Designing a minibinder against Anaerostipes RNA polymerase

The target was RNA polymerase from Anaerostipes, possibly a single domain of it.

Target sequence: MRKKKEEYFQKLYEETYDELLRYVSKLYWYDAAMVEDILQETYLILYRKITEVMRHENPTGWIKMTAKYVTYHVLERNHAVEEILSQYQADTAVSPEKLLDEYEDLRKFLTEKELKLIRRYYEEGYSLDELAQEYRISKPALKMRIHRVVKKIRRGIAVCLIFS

Starting binder: MTKEEIQEAVFAEFRVLDPVYDRIQDEIYARIDRTSSPESKARLERLAVQNAAIKIRLSLSIVNRHLRAAQ

Here is the predicted structure of the unmutated complex.
Amino acid sequence: MRKKKEEYFQKLYEETYDELLRYVSKLYWYDAAMVEDILQETYLILYRKITEVMRHENPTGWIKMTAKYVTYHVLERNHAVEEILSQYQADTAVSPEKLLDEYEDLRKFLTEKELKLIRRYYEEGYSLDELAQEYRISKPALKMRIHRVVKKIRRGIAVCLIFS
Amino acid sequence: MTKEEIQEAVFAEFRVLDPVYDRIQDEIYARIDRTSSPESKARLERLAVQNAAIKIRLSLSIVNRHLRAAQ
């Protein structure tokens, strides 16, 4: 029984590795070094669950689904969070407010209320709890407003640079 | 390439990148909600701010790369 499980795992690994490498690389394109870590985690999960997979009607589909979940959960681990924090430390001289000041035309895409919200959150350092209480809205509603403003800023910057 | 074609290429890349950073942002917010320590909560709030700022800077890098390639 144990020998048969090991043989099945090795066969499935050899049959799927190249396809999963391409698939995970497509999902996680900006850090090729992490793609191997994602594949390793995926095959560790396969090894632990090999009995379940041996009974599965679509083993290749099972592995692809697992690779997808591992890819998204790699972003959840402190590694992805630490990568973002490291980028911020490398660019410590520039604040979000200074970026907005450099692109004065960008202010034309935002309402006064949106500008005030982004300044209070990014420049003045108010917490989500403080702003939600002040504006008398739920935290999910506040998060959505901030998300929409950031999206407007990104698209506005692109339009300003391309069409200038 | 026309300016409209450059814009389409940039926005196509944004559509690929956005779900990655949106998920990271959502996970930071989820950690804030389940963290009881005021000090840890404040640190996570700073991380949420930093993630948004990094996303804006990456957008600038993407735009500049496409503008250089079109010249």

All structures and outcomes here came from computer predictions, and none was measured.

The first round made Gln7Leu+Ala53Gly. The binder's Gln7 rested against target Phe163, and its Ala53 grazed target Pro96. The prediction was a far better binder, which became the template. In a shifted pose, Leu7 met target Ala158, Val159, Ile162 and Phe163, a greasy patch that plausibly suited leucine better than a polar amide. Gly53 formed a backbone hydrogen bond with target Val94, perhaps because losing a methyl let the chains draw closer.

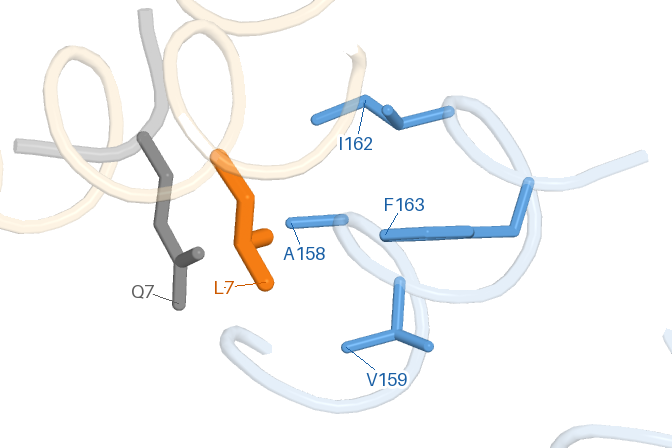
Gln7Leu beside target Ala158, Val159, Ile162 and Phe163, with the old side chain gray, the new one orange and target residues blue. These views use one predicted model apiece and draw its polar contacts as dashes; a bond that most other predictions lack is treated as absent in the text.

Round two tried Ile54Asp+Ile56Tyr. Ile54 lay against target Tyr88, and Ile56 against target Val94 and Pro96. The predicted effect on affinity was severely detrimental. The binder could not be placed reliably, so the cause was uncertain, though either a charge or a bulky ring might have disrupted these hydrophobic contacts.

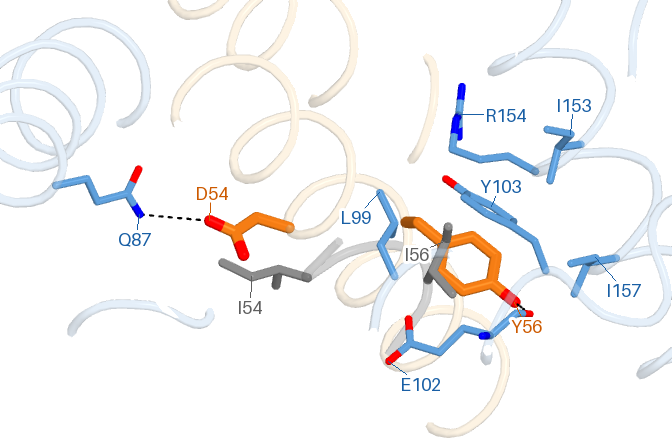
Ile54Asp+Ile56Tyr near target Gln87, Leu99, Tyr103 and Ile153.

In Glu27Val+Arg34His+Leu60Phe, only Leu60 had substantial contacts, with target Val94 and Ile157. Glu27 brushed target Val81, and Arg34 had no lasting partner. The combination badly hurt modelled binding and left no trustworthy pose. Crowding by Phe60 was one possible cause.

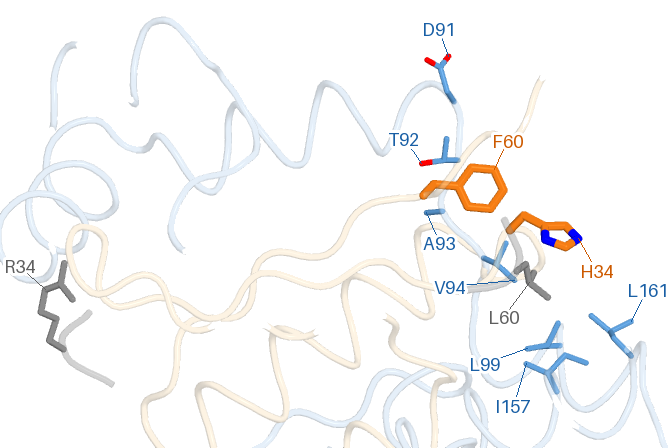
Leu60Phe and Arg34His laid onto the template's pose, with target Val94, Leu99 and Ile157.

Next came Leu7Arg+Val49Ile. Leu7 covered the greasy patch, while Val49 touched target Tyr121 and Tyr122. The predicted association deteriorated sharply. Arg7 kept only target Phe163, and Ile49 only target Tyr122. A charge probably fitted the patch poorly, although either replacement could have contributed.

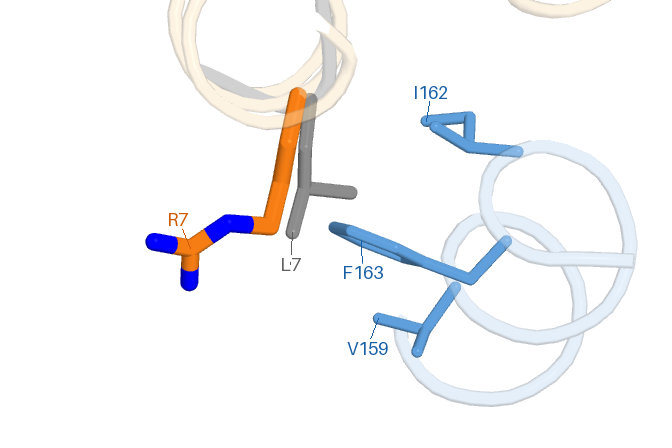
Leu7Arg with target Val159, Ile162 and Phe163, the old binder laid onto the new pose.

Phe14Tyr added a hydroxyl to a ring that only skimmed target Arg154. The binder was expected to bind about as tightly, and the template stayed. Tyr14 leaned on that arginine and hydrogen-bonded to its backbone, a gain possibly offset by the cost of stripping water from the hydroxyl.

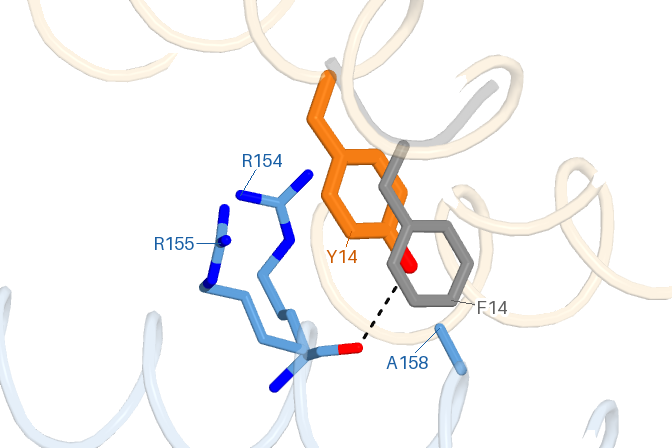
Phe14Tyr beside target Arg154, Arg155 and Ala158.

Round six, Leu7Phe+Ile54Val, altered the leucine on the greasy patch and the isoleucine against target Tyr88. The model pointed to a worse binder. Phe7 retained all of leucine's partners, while Val54 switched to target Leu85 as the pose moved. The contacts did not reveal which replacement was responsible.

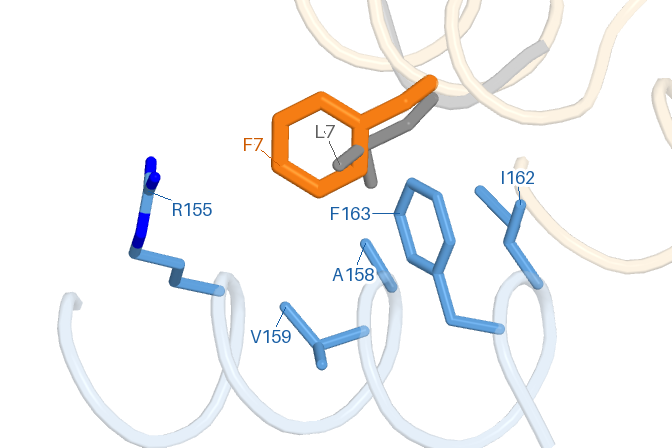
Leu7Phe with target Ala158, Val159, Ile162 and Phe163, the old binder laid onto the new pose.

Leu7Gln returned the starting residue to the greasy patch while leaving Gly53 in place. Its computed effect on affinity was detrimental. Of the patch, Gln7 reached only target Phe163, and binder Val63 lost target Ile162. This single replacement showed that leucine had contributed to the first round's gain, probably by covering more nonpolar surface.

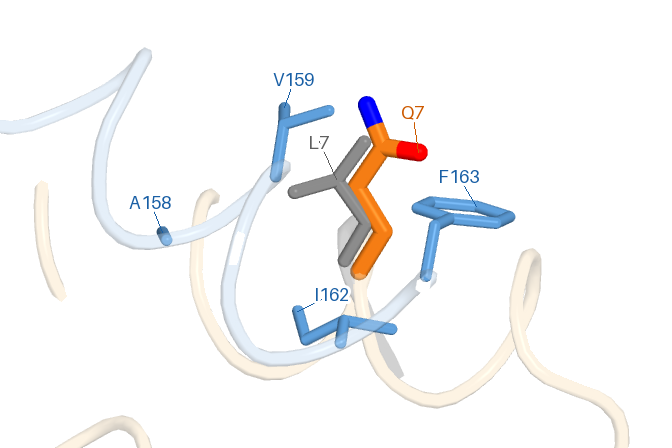
Leu7Gln beside target Ala158, Val159, Ile162 and Phe163.

Round eight combined Ala48Gly+Ala52Leu+Arg57Met. Ala48 grazed target Tyr121, Ala52 touched target Tyr122, and Arg57 lay along target Thr92 and Val94. Together they neither helped nor hurt predicted binding, and none was kept. Gly48 lost contact, Leu52 added target Tyr121 and Val150, and Met57 kept arginine's partners. The extra packing may have been cancelled by glycine's tendency to loosen a helix.

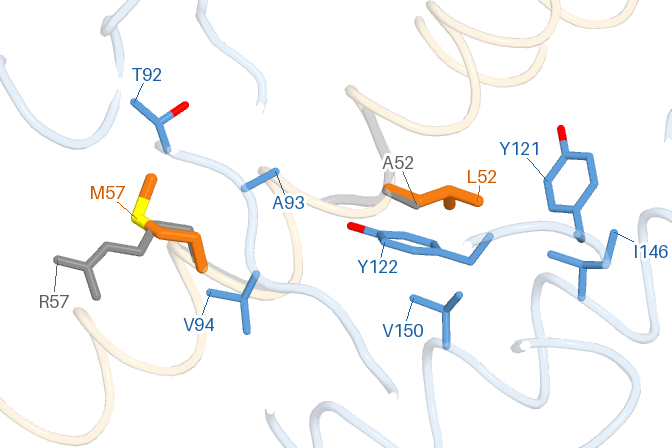
Arg57Met and Ala52Leu with target Thr92, Val94, Tyr122 and Val150, the old binder laid onto the new pose.

Glu45Trp+Gln50Ser+Ile54Val followed. Glu45 sat against target Ser127 and Leu128, hydrogen-bonding to the latter's backbone. Gln50 brushed target Gln89 and Ala93, and Ile54 touched target Tyr88. The modelled association deteriorated greatly, and no dependable pose emerged. Tryptophan could not have accepted glutamate's hydrogen bond, but that was only one candidate explanation.

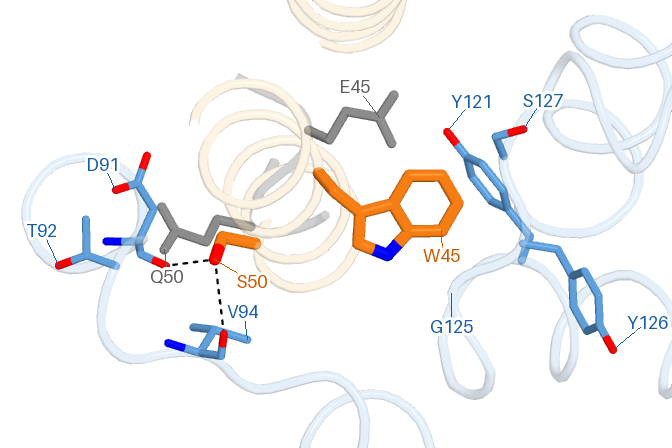
Glu45Trp and Gln50Ser near target Thr92, Val94, Tyr121 and Ser127.

Glu27Asn+Leu60Tyr changed the glutamate skimming target Val81 and the leucine touching target Val94 and Ile157. The binder was expected to bind less tightly. Asn27 made no stable contact, while Tyr60 reached target Leu99, Tyr103, Ile157 and Leu161. Binder Gly53 lost its hydrogen bond to target Val94, suggesting that the larger ring had levered the binder away from that loop.

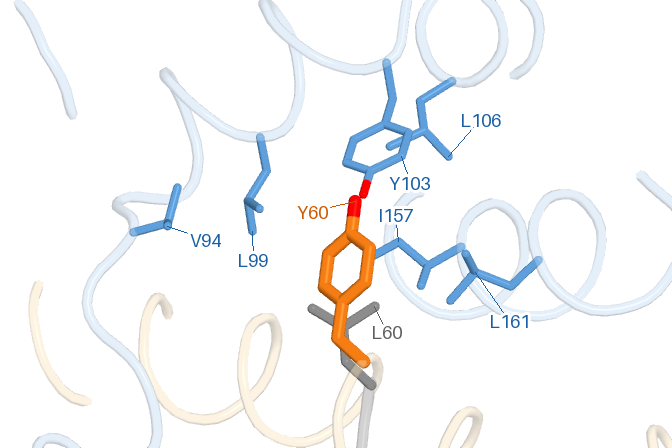
Leu60Tyr among target Val94, Leu99, Tyr103, Ile157 and Leu161.

Round eleven made Arg31Ala+Gln50Leu+Arg57Gln. Arg31 had no regular partner, Gln50 lightly touched target Gln89 and Ala93, and Arg57 lay on target Thr92 and Val94. The prediction was a poorer binder. Ala31 stayed unengaged, Leu50 only grazed target Leu85, and Gln57 kept target Val94 alone. The shorter side chain at 57 may have covered too little of the loop.

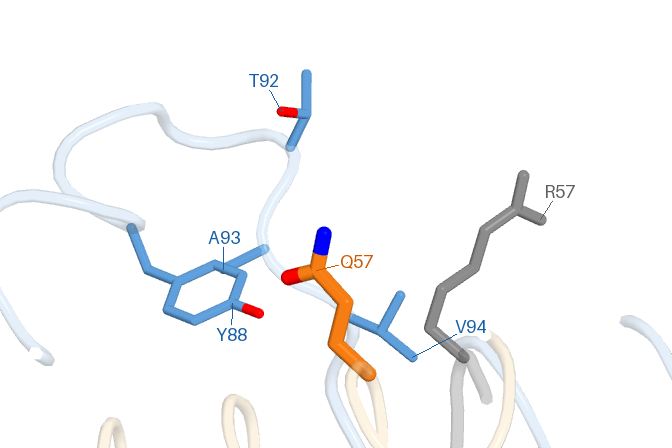
Arg57Gln beside target Thr92, Ala93 and Val94.

Pro19Val replaced a first-helix proline that had no consistent target contact. The predicted effect on affinity was beneficial, and this became the template. Val19 met target Tyr72, and in the shifted pose binder Phe14, Val16 and Val20 gained target Ala158, Leu27 and Leu75, respectively. Proline lacks the backbone hydrogen that helices use for bonding, so removing it may have let this stretch settle against the target.

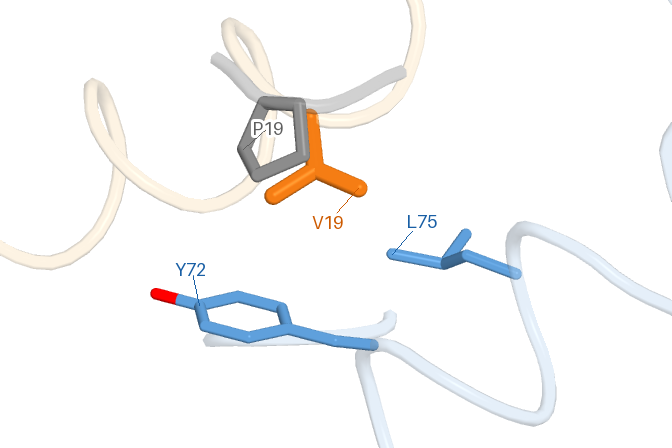
Pro19Val with target Tyr72 and Leu75, the old binder laid onto the new pose.

Next was Val20Ile+Ala52Thr+Lys55Gln. Val20 touched target Leu75, Ala52 touched target Tyr122, and Lys55 lay against the similarly charged target Arg154. The set helped modelled binding, and all three replacements entered the template. Ile20 now met target Leu27, Thr52 added target Val150, and Gln55 stayed against the arginine without a charge. Fuller packing and relief of repulsion were both plausible reasons, but no replacement was tested alone.

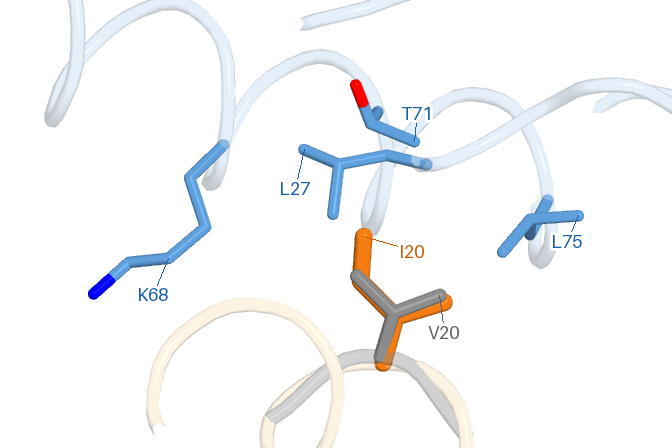
Val20Ile with target Leu27 and Leu75, the old binder laid onto the new pose.

In Phe11Tyr+Ile28Met+Leu44Ala, the old residues lay against target Arg155, against target Val81 and loosely beside target Glu82, respectively. The computed association deteriorated. Tyr11 added a hydrogen bond to the arginine's backbone, but Met28 and Ala44 had no lasting contacts, and binder Leu47 and Asn51 lost target Leu85. The lost packing probably outweighed the new bond.

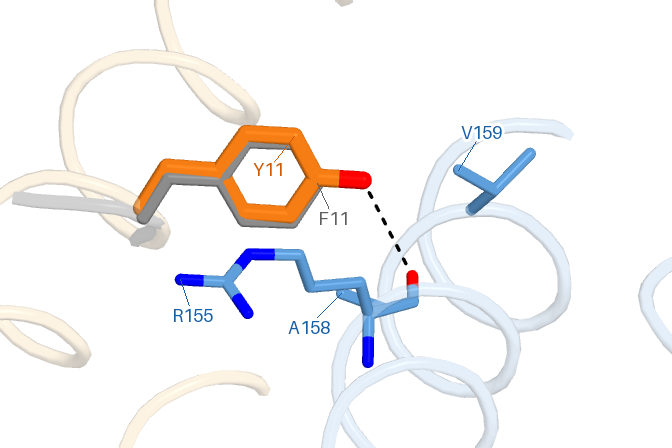
Phe11Tyr with target Arg155, Ala158 and Val159, the old binder laid onto the new pose.

Round fifteen tried Glu45Met+Gln50His+Arg57Trp. In this template, the old side chains hydrogen-bonded to the backbone of target Leu128, Leu85 and Thr92, respectively. The binder was expected to bind less tightly. Met45 touched target Tyr121 and Leu128, His50 brushed target Pro96, and Trp57 lay on target Thr92 and Val94. None preserved its predecessor's hydrogen bond, and packing apparently could not compensate.

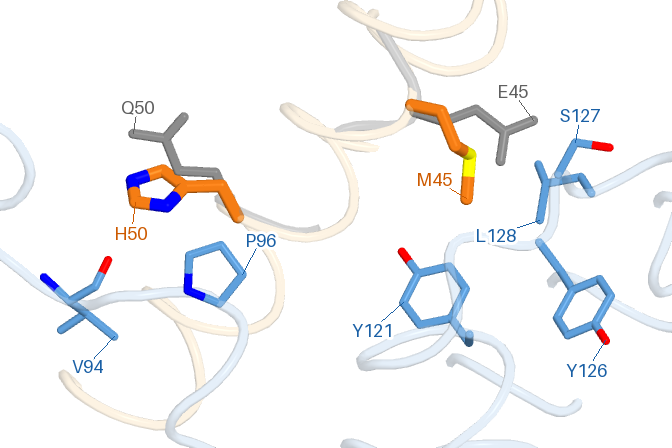
Glu45Met and Gln50His with target Pro96, Tyr121 and Leu128, the old binder laid onto the new pose.

Phe14Tyr then returned, with Phe14 now resting on both target Arg154 and Ala158. The prediction this time was a worse binder. Tyr14 again hydrogen-bonded to the arginine's backbone, but lacked the alanine contact. A replacement that had been neutral in round five probably carried a cost once phenylalanine had more packing to lose.

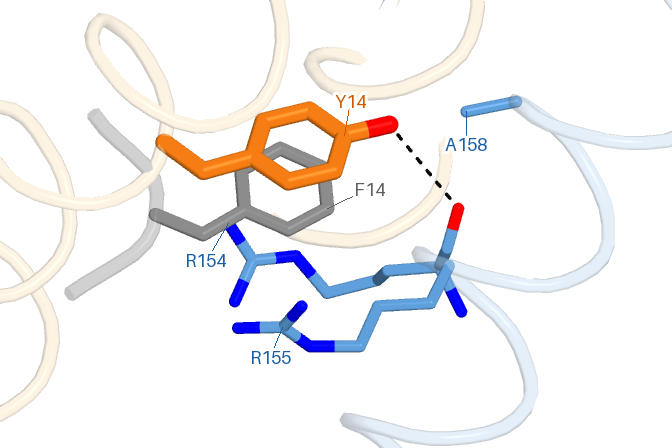
Phe14Tyr in the updated template, beside target Arg154, Arg155 and Ala158.

Round seventeen made Lys3Tyr+Asp18Trp+Leu58Trp. Lys3 lay against target Ile162 and Phe163, Asp18 formed a salt bridge with target Arg154, and Leu58 touched target Trp29. The expected effect on affinity was strongly detrimental. Tyr3 kept its partners, Trp18 lay against target Lys151 and Arg154, and Trp58 merely grazed target Tyr88. With the salt bridge gone, binder Ile56 and Ser59 also lost target Arg154, so disruption around that arginine was a likely contributor.

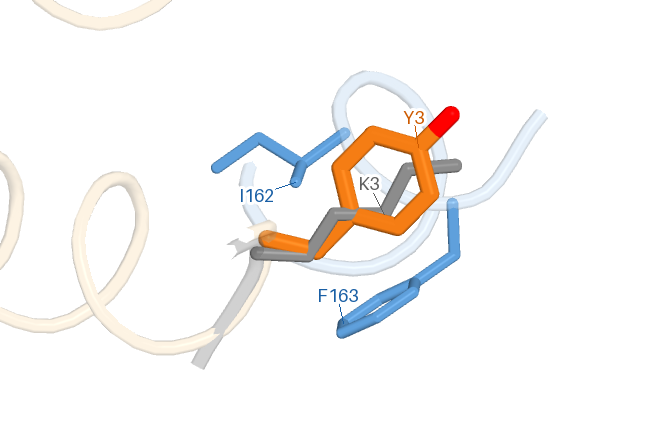
Lys3Tyr beside target Ile162 and Phe163.

Leu67Met changed a residue resting on target Leu161 and Ile162. It made little difference to predicted binding and was not adopted. Met67 kept the same partners, suggesting that either nonpolar side chain suited this spot.

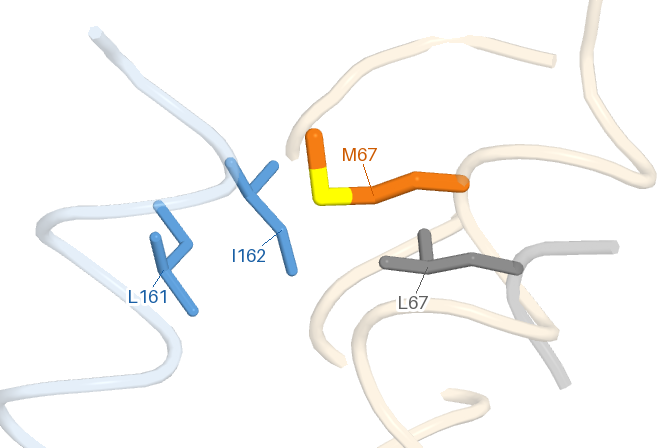
Leu67Met beside target Leu161 and Ile162.

Round nineteen combined Val19Pro+Thr52Gly. Val19 by now only skimmed target Tyr72, while Thr52 sat against target Tyr122 and Val150. The modelled association deteriorated sharply. Pro19 still skimmed its partner, Gly52 made only faint contact, and binder Phe14 lost target Ala158. Proline and glycine both tend to destabilize helices, and glycine probably left a gap as well.

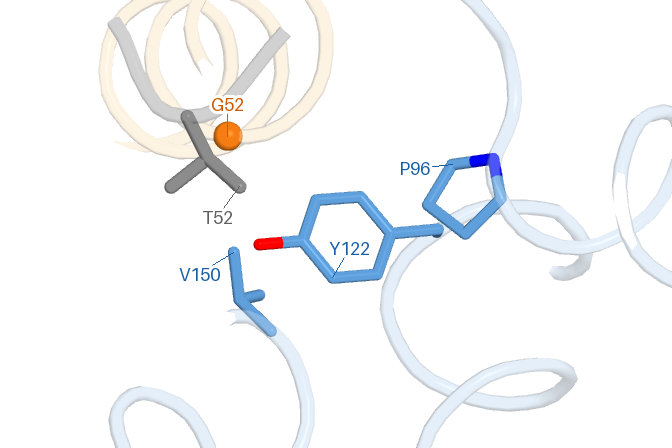
Thr52Gly beside target Pro96, Tyr122 and Val150.

The best design overall came from round thirteen and carried Gln7Leu+Pro19Val+Val20Ile+Ala52Thr+Ala53Gly+Lys55Gln. It had a confidently modelled interface and was predicted to bind far better than the start.

Final binder: MTKEEILEAVFAEFRVLDVIYDRIQDEIYARIDRTSSPESKARLERLAVQNTGIQIRLSLSIVNRHLRAAQ

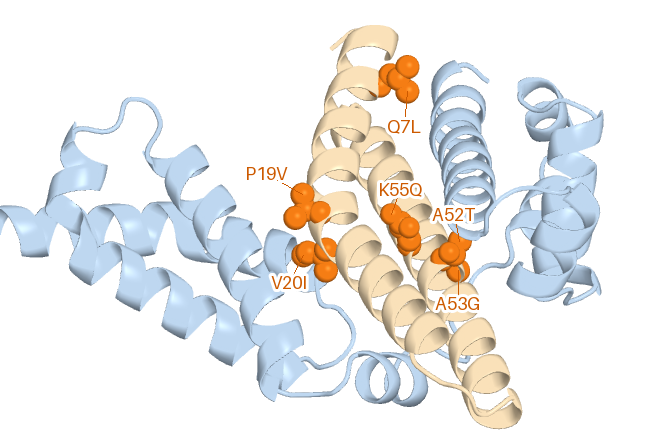
The final complex, with the target pale blue, the binder pale orange and side chains that differ from the start as orange spheres.

On this target, the predictions favored nonpolar cover for the helix running from its Ala158 to Phe163. That meant leucine at binder position 7, supported by Ile6, Val63 and either leucine or methionine at 67. Binder position 14 did best overall with phenylalanine, and 19 with valine in place of proline, both from single replacements.

The remaining preferences rested on combined replacements and were less certain. Near the target's Val94 loop, the predictions favored glycine at binder position 53, with Ile56 and Leu60 alongside and Ile54 against target Leu85. Binder Thr52 suited target Tyr122 and Val150, and binder Ile20 suited target Leu27. Target Arg154 was best served by an acid at binder position 18, a neutral residue at 55 and a hydrogen bond from binder Ser59. Binder Glu45, Gln50 and Arg57 supplied hydrogen bonds to the target's backbone that appeared worth keeping.

The predictions argued against polar or charged residues at binder position 7, proline at 19, glycine at 52, and large rings at 56 and 60 or in place of the side chains that anchored the binder through salt bridges and hydrogen bonds.